The target, a DUF6088 family protein from Gammaproteobacteria (possibly one domain of it): MSYFSSVLENTSVTVYELVERRIRRSRRYVFLRSDFNELGSPSQVGRSLLRLCKSGRLLKIGHGVYTKARFNRISNNVMPASPGGADAVFIAVLRRLNLSYELTGMTADYMQGKTSQVPAFMEVKLKKRLYRKLIIGKLLYNLNVAHKSK

The starting design, a 77-residue minibinder: ESEAFKDFLKRLKELFDLMQVSPPSAKIAMRELIALPPAIAKYLSEKEQKEVKKLVKIFREEFKKAHPDFTDEEIDS

Predicted structure:
Amino acid sequence: MSYFSSVLENTSVTVYELVERRIRRSRRYVFLRSDFNELGSPSQVGRSLLRLCKSGRLLKIGHGVYTKARFNRISNNVMPASPGGADAVFIAVLRRLNLSYELTGMTADYMQGKTSQVPAFMEVKLKKRLYRKLIIGKLLYNLNVAHKSK
Amino acid sequence: ESEAFKDFLKRLKELFDLMQVSPPSAKIAMRELIALPPAIAKYLSEKEQKEVKKLVKIFREEFKKAHPDFTDEEIDS
């Protein structure tokens, strides 16, 4: 009695649908390209991620790095959807790349309550180099790309 | 469109960019946005005043989506 319903439910799962579903159902806001390796060929996964970016569901913020996104009527642009702004997205990227970090300077002072002055930019120290240039919204998080020989 | 309204639109976009950086930056942006319409109201037409009110409402909605841990009281303070 339900054979046609069962067949229809199973016949059209595409690589795109698998990629989209993983992103939609995830609690994470930041994704690496490698998060999708088992879902299809490299080219199938790449096309799926590109399609999500073109539809405004995803933003590519660096090489192999993506974040959930949505359209914003004030900026008339696709913007990150993550709570906490671009700073929160950047920290999430560091965690996804397993990079140890320390908040420093005025950022650390503000977070510790030592000052009420909000820092103009987030100050972060990394133990390891961040090889990837990150653009999140209009902000460039590229502080450690040039420090290869440190 | 009046010069005051054009200036408001330019500032609105700047404040939106600031709002997207971090929760503390967003609070600074919202505080300025709340103060701006009353300061320029006398230079705006009735049509422009309605549009400013609409844009502030949209900005507040976007603020809540971007920074869901803020209460309405925190946003308005």

The site included the target's R70–S75 stretch, which runs from a strand into a loop, and a nearby segment from M79 to D87. Y110, V118–A120, K138 and L139 completed it. The binder met this surface with three helices and adjoining loops. All structures and binding outcomes here were computed, and none was measured.

## E61→Q

E61, in binder helix 3, only grazed target R73. With glutamine there, the variant came out behind the starting design in the prediction. Q61 made no lasting contact, and removing the negative charge probably gave up an attraction to the arginine.

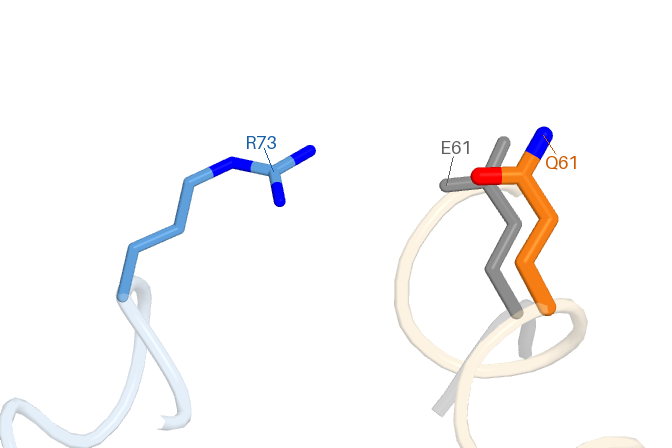
E61→Q beside target R73, with the old side chain in gray, the new one in orange and target residues in blue. Dashes in these pictures mark polar contacts in a single prediction; the text goes by what most predictions agree on, which may be fewer bonds.

## S25→P, I58→R and E62→G

S25, in binder helix 2, brushed target V118 and P119. In helix 3, I58 lay against target I74, while E62 formed a salt bridge with target R70 and a hydrogen bond with N72. The calculation strongly disfavored this variant and could not place it reliably. Proline and glycine can destabilize helices, and the added arginine could repel this basic stretch, but no single mutation could be blamed.

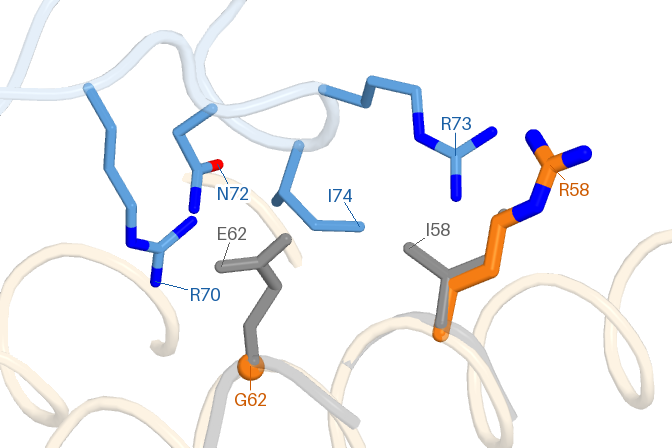
E62→G and I58→R overlaid on the earlier design's pose, with target R70, N72, R73 and I74.

## P68→A

P68, in the binder loop after helix 3, rested against target P83. Predicted affinity was much lower with alanine. A68 did not hold that contact, and binder F16 lost target S75 while E62 lost its hydrogen bond to target N72. The rigid proline may have both supplied a nonpolar surface and steadied the loop.

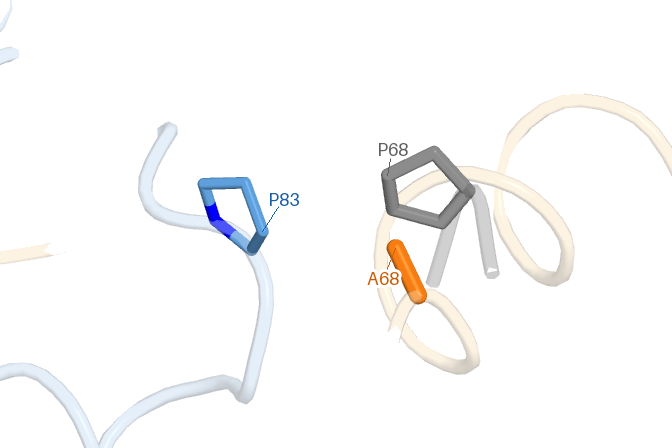
P68→A near target P83.

## A66→P

The backbone of A66, at the end of binder helix 3, hydrogen-bonded to that of target G84. The proline variant fell far behind in the prediction. P66 only skimmed target R70 and S82–G84, and binder K65, H67 and P68 all lost contacts. Proline lacks an amide hydrogen and restricts the backbone, so it probably distorted this end of the helix.

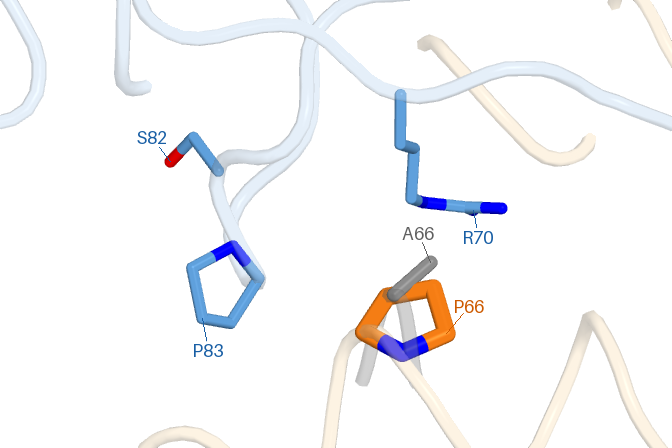
A66→P with target R70, S82 and P83.

## K13→A

K13, in binder helix 1, had no consistent contact with the target. The calculation disfavored alanine here. A13 grazed target I74, while the binder's F16 contact with target S75 and E62 hydrogen bond to target N72 disappeared. The effect seemed indirect, and the contacts did not reveal its cause.

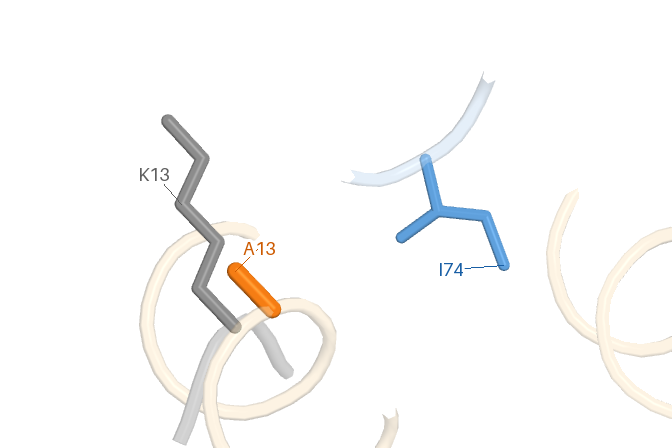
K13→A near target I74.

## I58→V

I58, in binder helix 3, sat against target I74. Shortening it to valine left predicted affinity essentially unchanged, and isoleucine was retained. V58 touched both R73 and I74 of the target, suggesting that either branched nonpolar side chain could cover this spot.

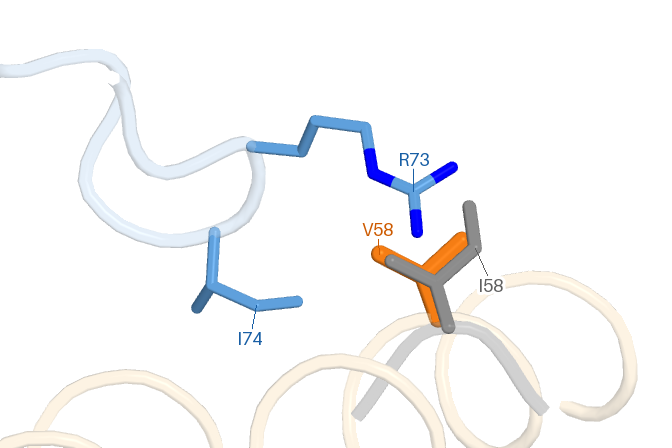
I58→V with target R73 and I74.

## F59→V

F59, also in binder helix 3, made only glancing contact with target I74. The valine variant came out far behind, with no dependable binding arrangement predicted. So light a contact did not explain the loss. The aromatic ring may have supported the binder's own helix packing.

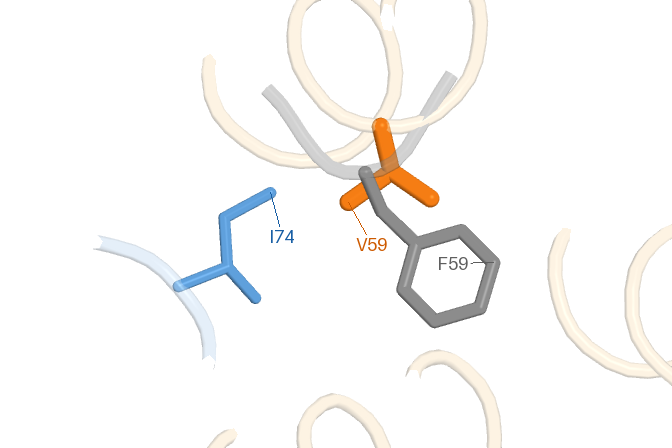
F59→V near target I74.

## F16→Y

F16, in binder helix 1, lay across target N72, I74 and S75. Adding a hydroxyl lowered predicted affinity. Y16 hydrogen-bonded to N72 and still touched I74, but no longer met S75. The longer side chain may have fitted too poorly for the new bond to compensate.

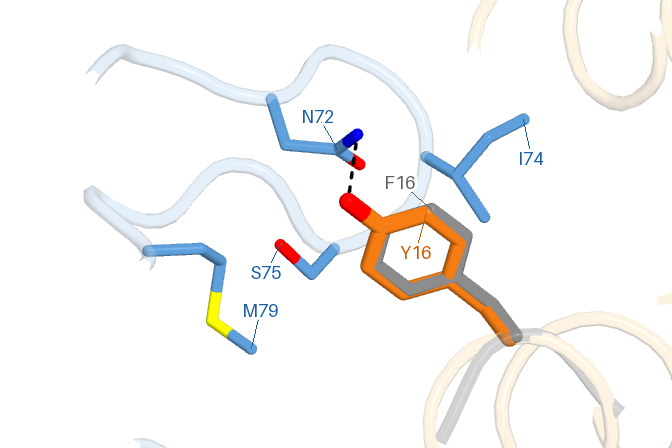
F16→Y with target N72, I74, S75 and M79.

## D17→I

D17, in binder helix 1, formed a salt bridge with target K138. The isoleucine variant was disfavored by the calculation. I17 found no stable partner, so losing the charge pair was the likely cost.

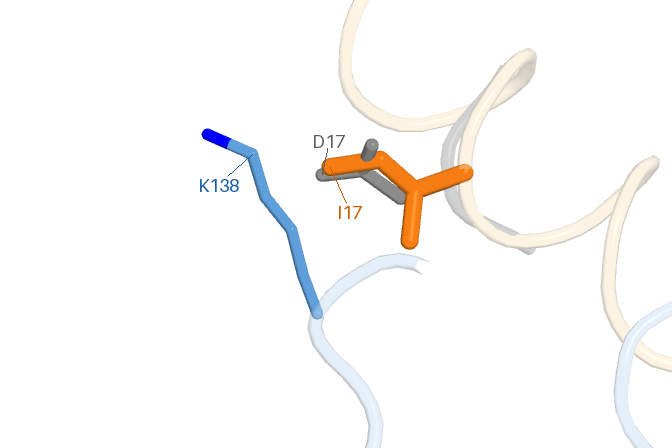
D17→I beside target K138.

## E62→L

Binder E62 paired with target R70 and hydrogen-bonded to target N72 from helix 3. Leucine alone at this position gave far lower predicted affinity, and the placement of the binder became uncertain. Leucine suits a helix but can make neither polar interaction, which pointed to the carboxylate as an anchor.

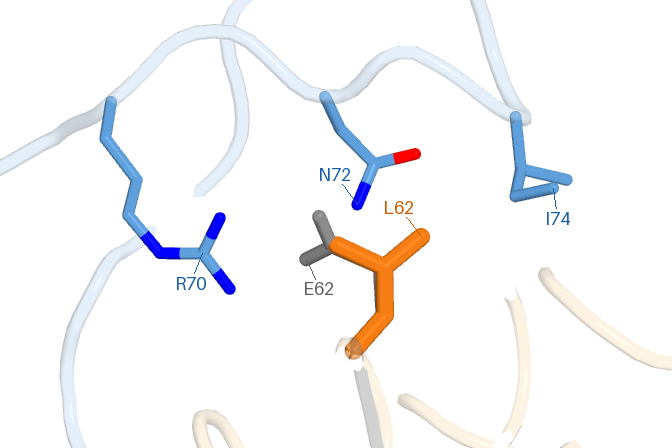
E62→L overlaid on the earlier design's pose, with target R70, N72 and I74.

## K65→L

K65, in binder helix 3, leaned on target R70, bringing like charges close together. The leucine variant came out ahead in the prediction and became the best design so far. L65 kept the contact, and binder E62 gained a hydrogen bond to the backbone of target R73, although binder L12 lost target I74. Leucine probably relieved the repulsion while still covering the arginine's nonpolar stem.

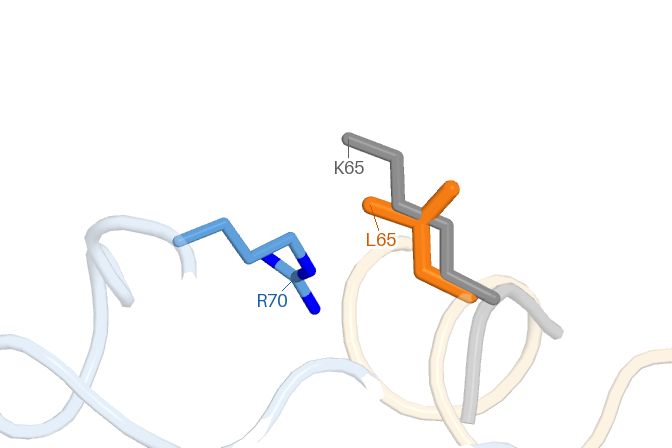
K65→L against target R70.

## Q20→A, V21→I and S25→L

In binder helix 1, Q20 touched target M79 and V21 touched target L139. Both made backbone hydrogen bonds to target A86, and V21 also to D87. S25, in helix 2, lightly met target V118 and P119. Predicted affinity was higher than for the best design so far, and all three mutations were carried forward.

The backbone bonds survived. A20 gave up M79, I21 kept L139, L25 settled against V118, and binder L12 regained target I74. Better nonpolar coverage was a plausible reason, though the individual contributions were not separated.

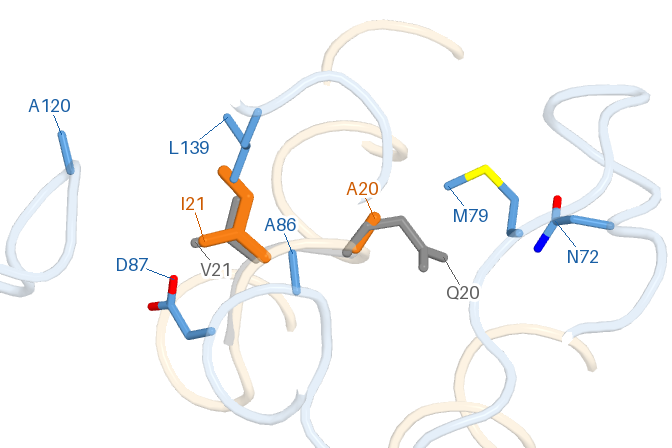
V21→I and Q20→A with target M79, A86, D87 and L139.

## F16→N

By this point, binder F16 in helix 1 contacted target M79 as well as N72, I74 and S75. The calculation favored asparagine, making this variant the best design so far. N16 hydrogen-bonded to N72 and touched I74, letting go of S75 and M79. Tyrosine had also bonded to N72 in an earlier background without a gain, so the likely advantage was making that bond with a compact side chain.

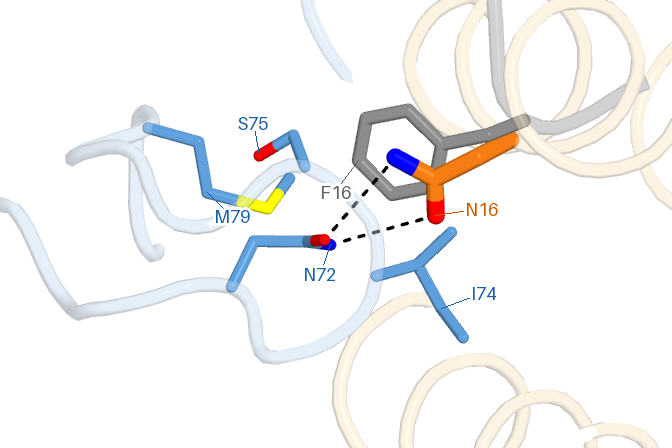
F16→N with target N72, I74, S75 and M79.

## H67→R

H67, in the binder loop following helix 3, lay against target G84. The arginine variant trailed the best design so far in the prediction. R67 made no persistent contact, and binder A66 lost its backbone bond to G84. Histidine's compact ring probably sat better against the exposed backbone of this glycine-rich turn.

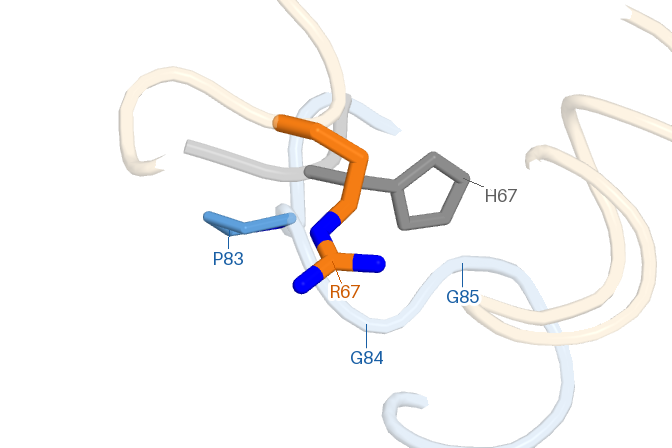
H67→R near target P83, G84 and G85.

## F59→W, L65→V and A66→R

In binder helix 3, F59 now sat against target I74, L65 covered target R70, and A66 made its backbone bond to target G84. Together, the mutations lowered predicted affinity. W59 and V65 kept the same partners, while R66 hydrogen-bonded to the backbone of target P80 in place of G84. That exchange, or a positive charge near R70, may have hurt, but the other two mutations could also have contributed.

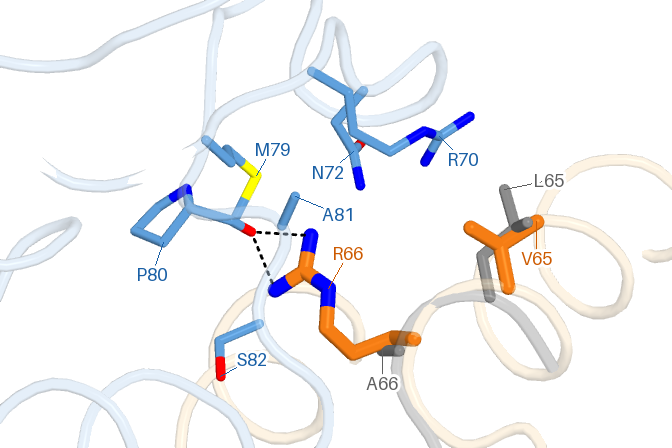
A66→R and L65→V with target R70, M79 and P80.

## L65→I

Binder L65, in helix 3, rested on target R70. The calculation saw little difference with isoleucine, so leucine stayed. I65 kept the contact, consistent with this position needing an uncharged, nonpolar side chain more than one exact shape.

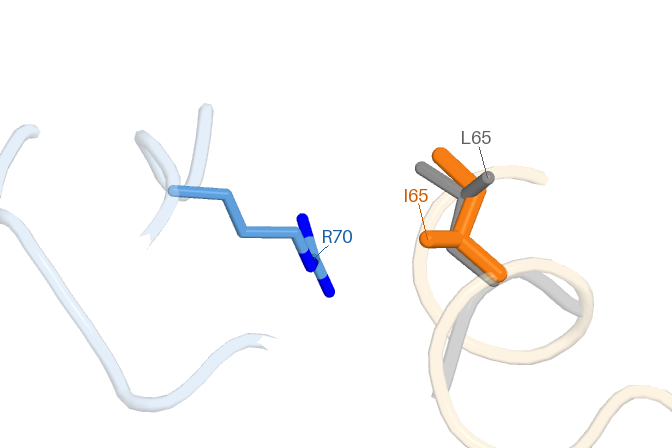
L65→I against target R70.

## L12→V, I21→R and L25→Y

In binder helix 1, L12 touched target I74, while I21 touched target L139 and made backbone bonds to A86 and D87. L25, in helix 2, met target V118. This combination came out behind the best design so far in the prediction.

R21 kept the old contacts and added a salt bridge to target D87 and a hydrogen bond to the A120 backbone. Y25 also reached target P119 and bonded to its backbone. However, V12 only grazed I74. Binder E62 gained contact with target R73 but lost its bond to N72, and binder A66 lost its bond to target G84. These losses may have outweighed the additions, though which mutation caused them was unclear.

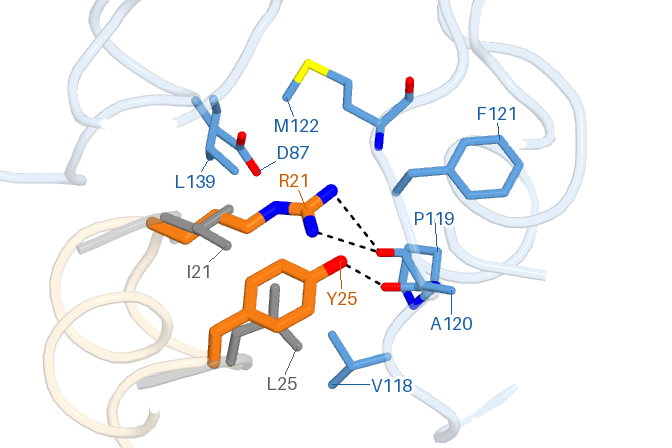
I21→R and L25→Y with target D87, V118, P119, A120 and L139.

## What the predictions favored

The best design overall carried F16→N, Q20→A, V21→I, S25→L and K65→L. It came out far ahead of the start in the prediction, with a confidently modelled interface.

Its sequence: ESEAFKDFLKRLKELNDLMAISPPLAKIAMRELIALPPAIAKYLSEKEQKEVKKLVKIFREEFKLAHPDFTDEEIDS

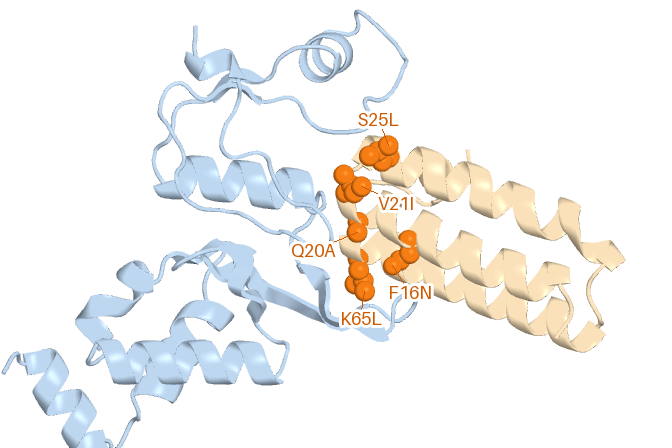
The final complex, with the target in pale blue, the binder in pale orange and side chains that differ from the start as orange spheres.

The predictions favored acidic binder residues opposite the target's basic ones: above all E62 at R70 and R73, along with E61 at R73 and D17 at K138. Next to target R70, binder position 65 did best with leucine or isoleucine. Small, polar N16 suited target N72, while binder L12, F59 and isoleucine or valine at 58 surrounded target I74.

The favored design also kept backbone bonds from binder A20, I21 and A66 to the target's G84–D87 segment, with binder H67 and P68 lying against target G84 and P83. Nonpolar side chains completed the interface, with binder I21 on target L139 and binder P24, L25 and I28 on target V118, although the mutations at 21 and 25 were tested only in groups.

The calculations argued against removing the acidic side chains, keeping lysine at binder position 65, shrinking F59, putting tyrosine at 16 or alanine at 13, and disturbing A66–P68. New hydrogen bonds and salt bridges did not ensure higher predicted affinity when established contacts were lost.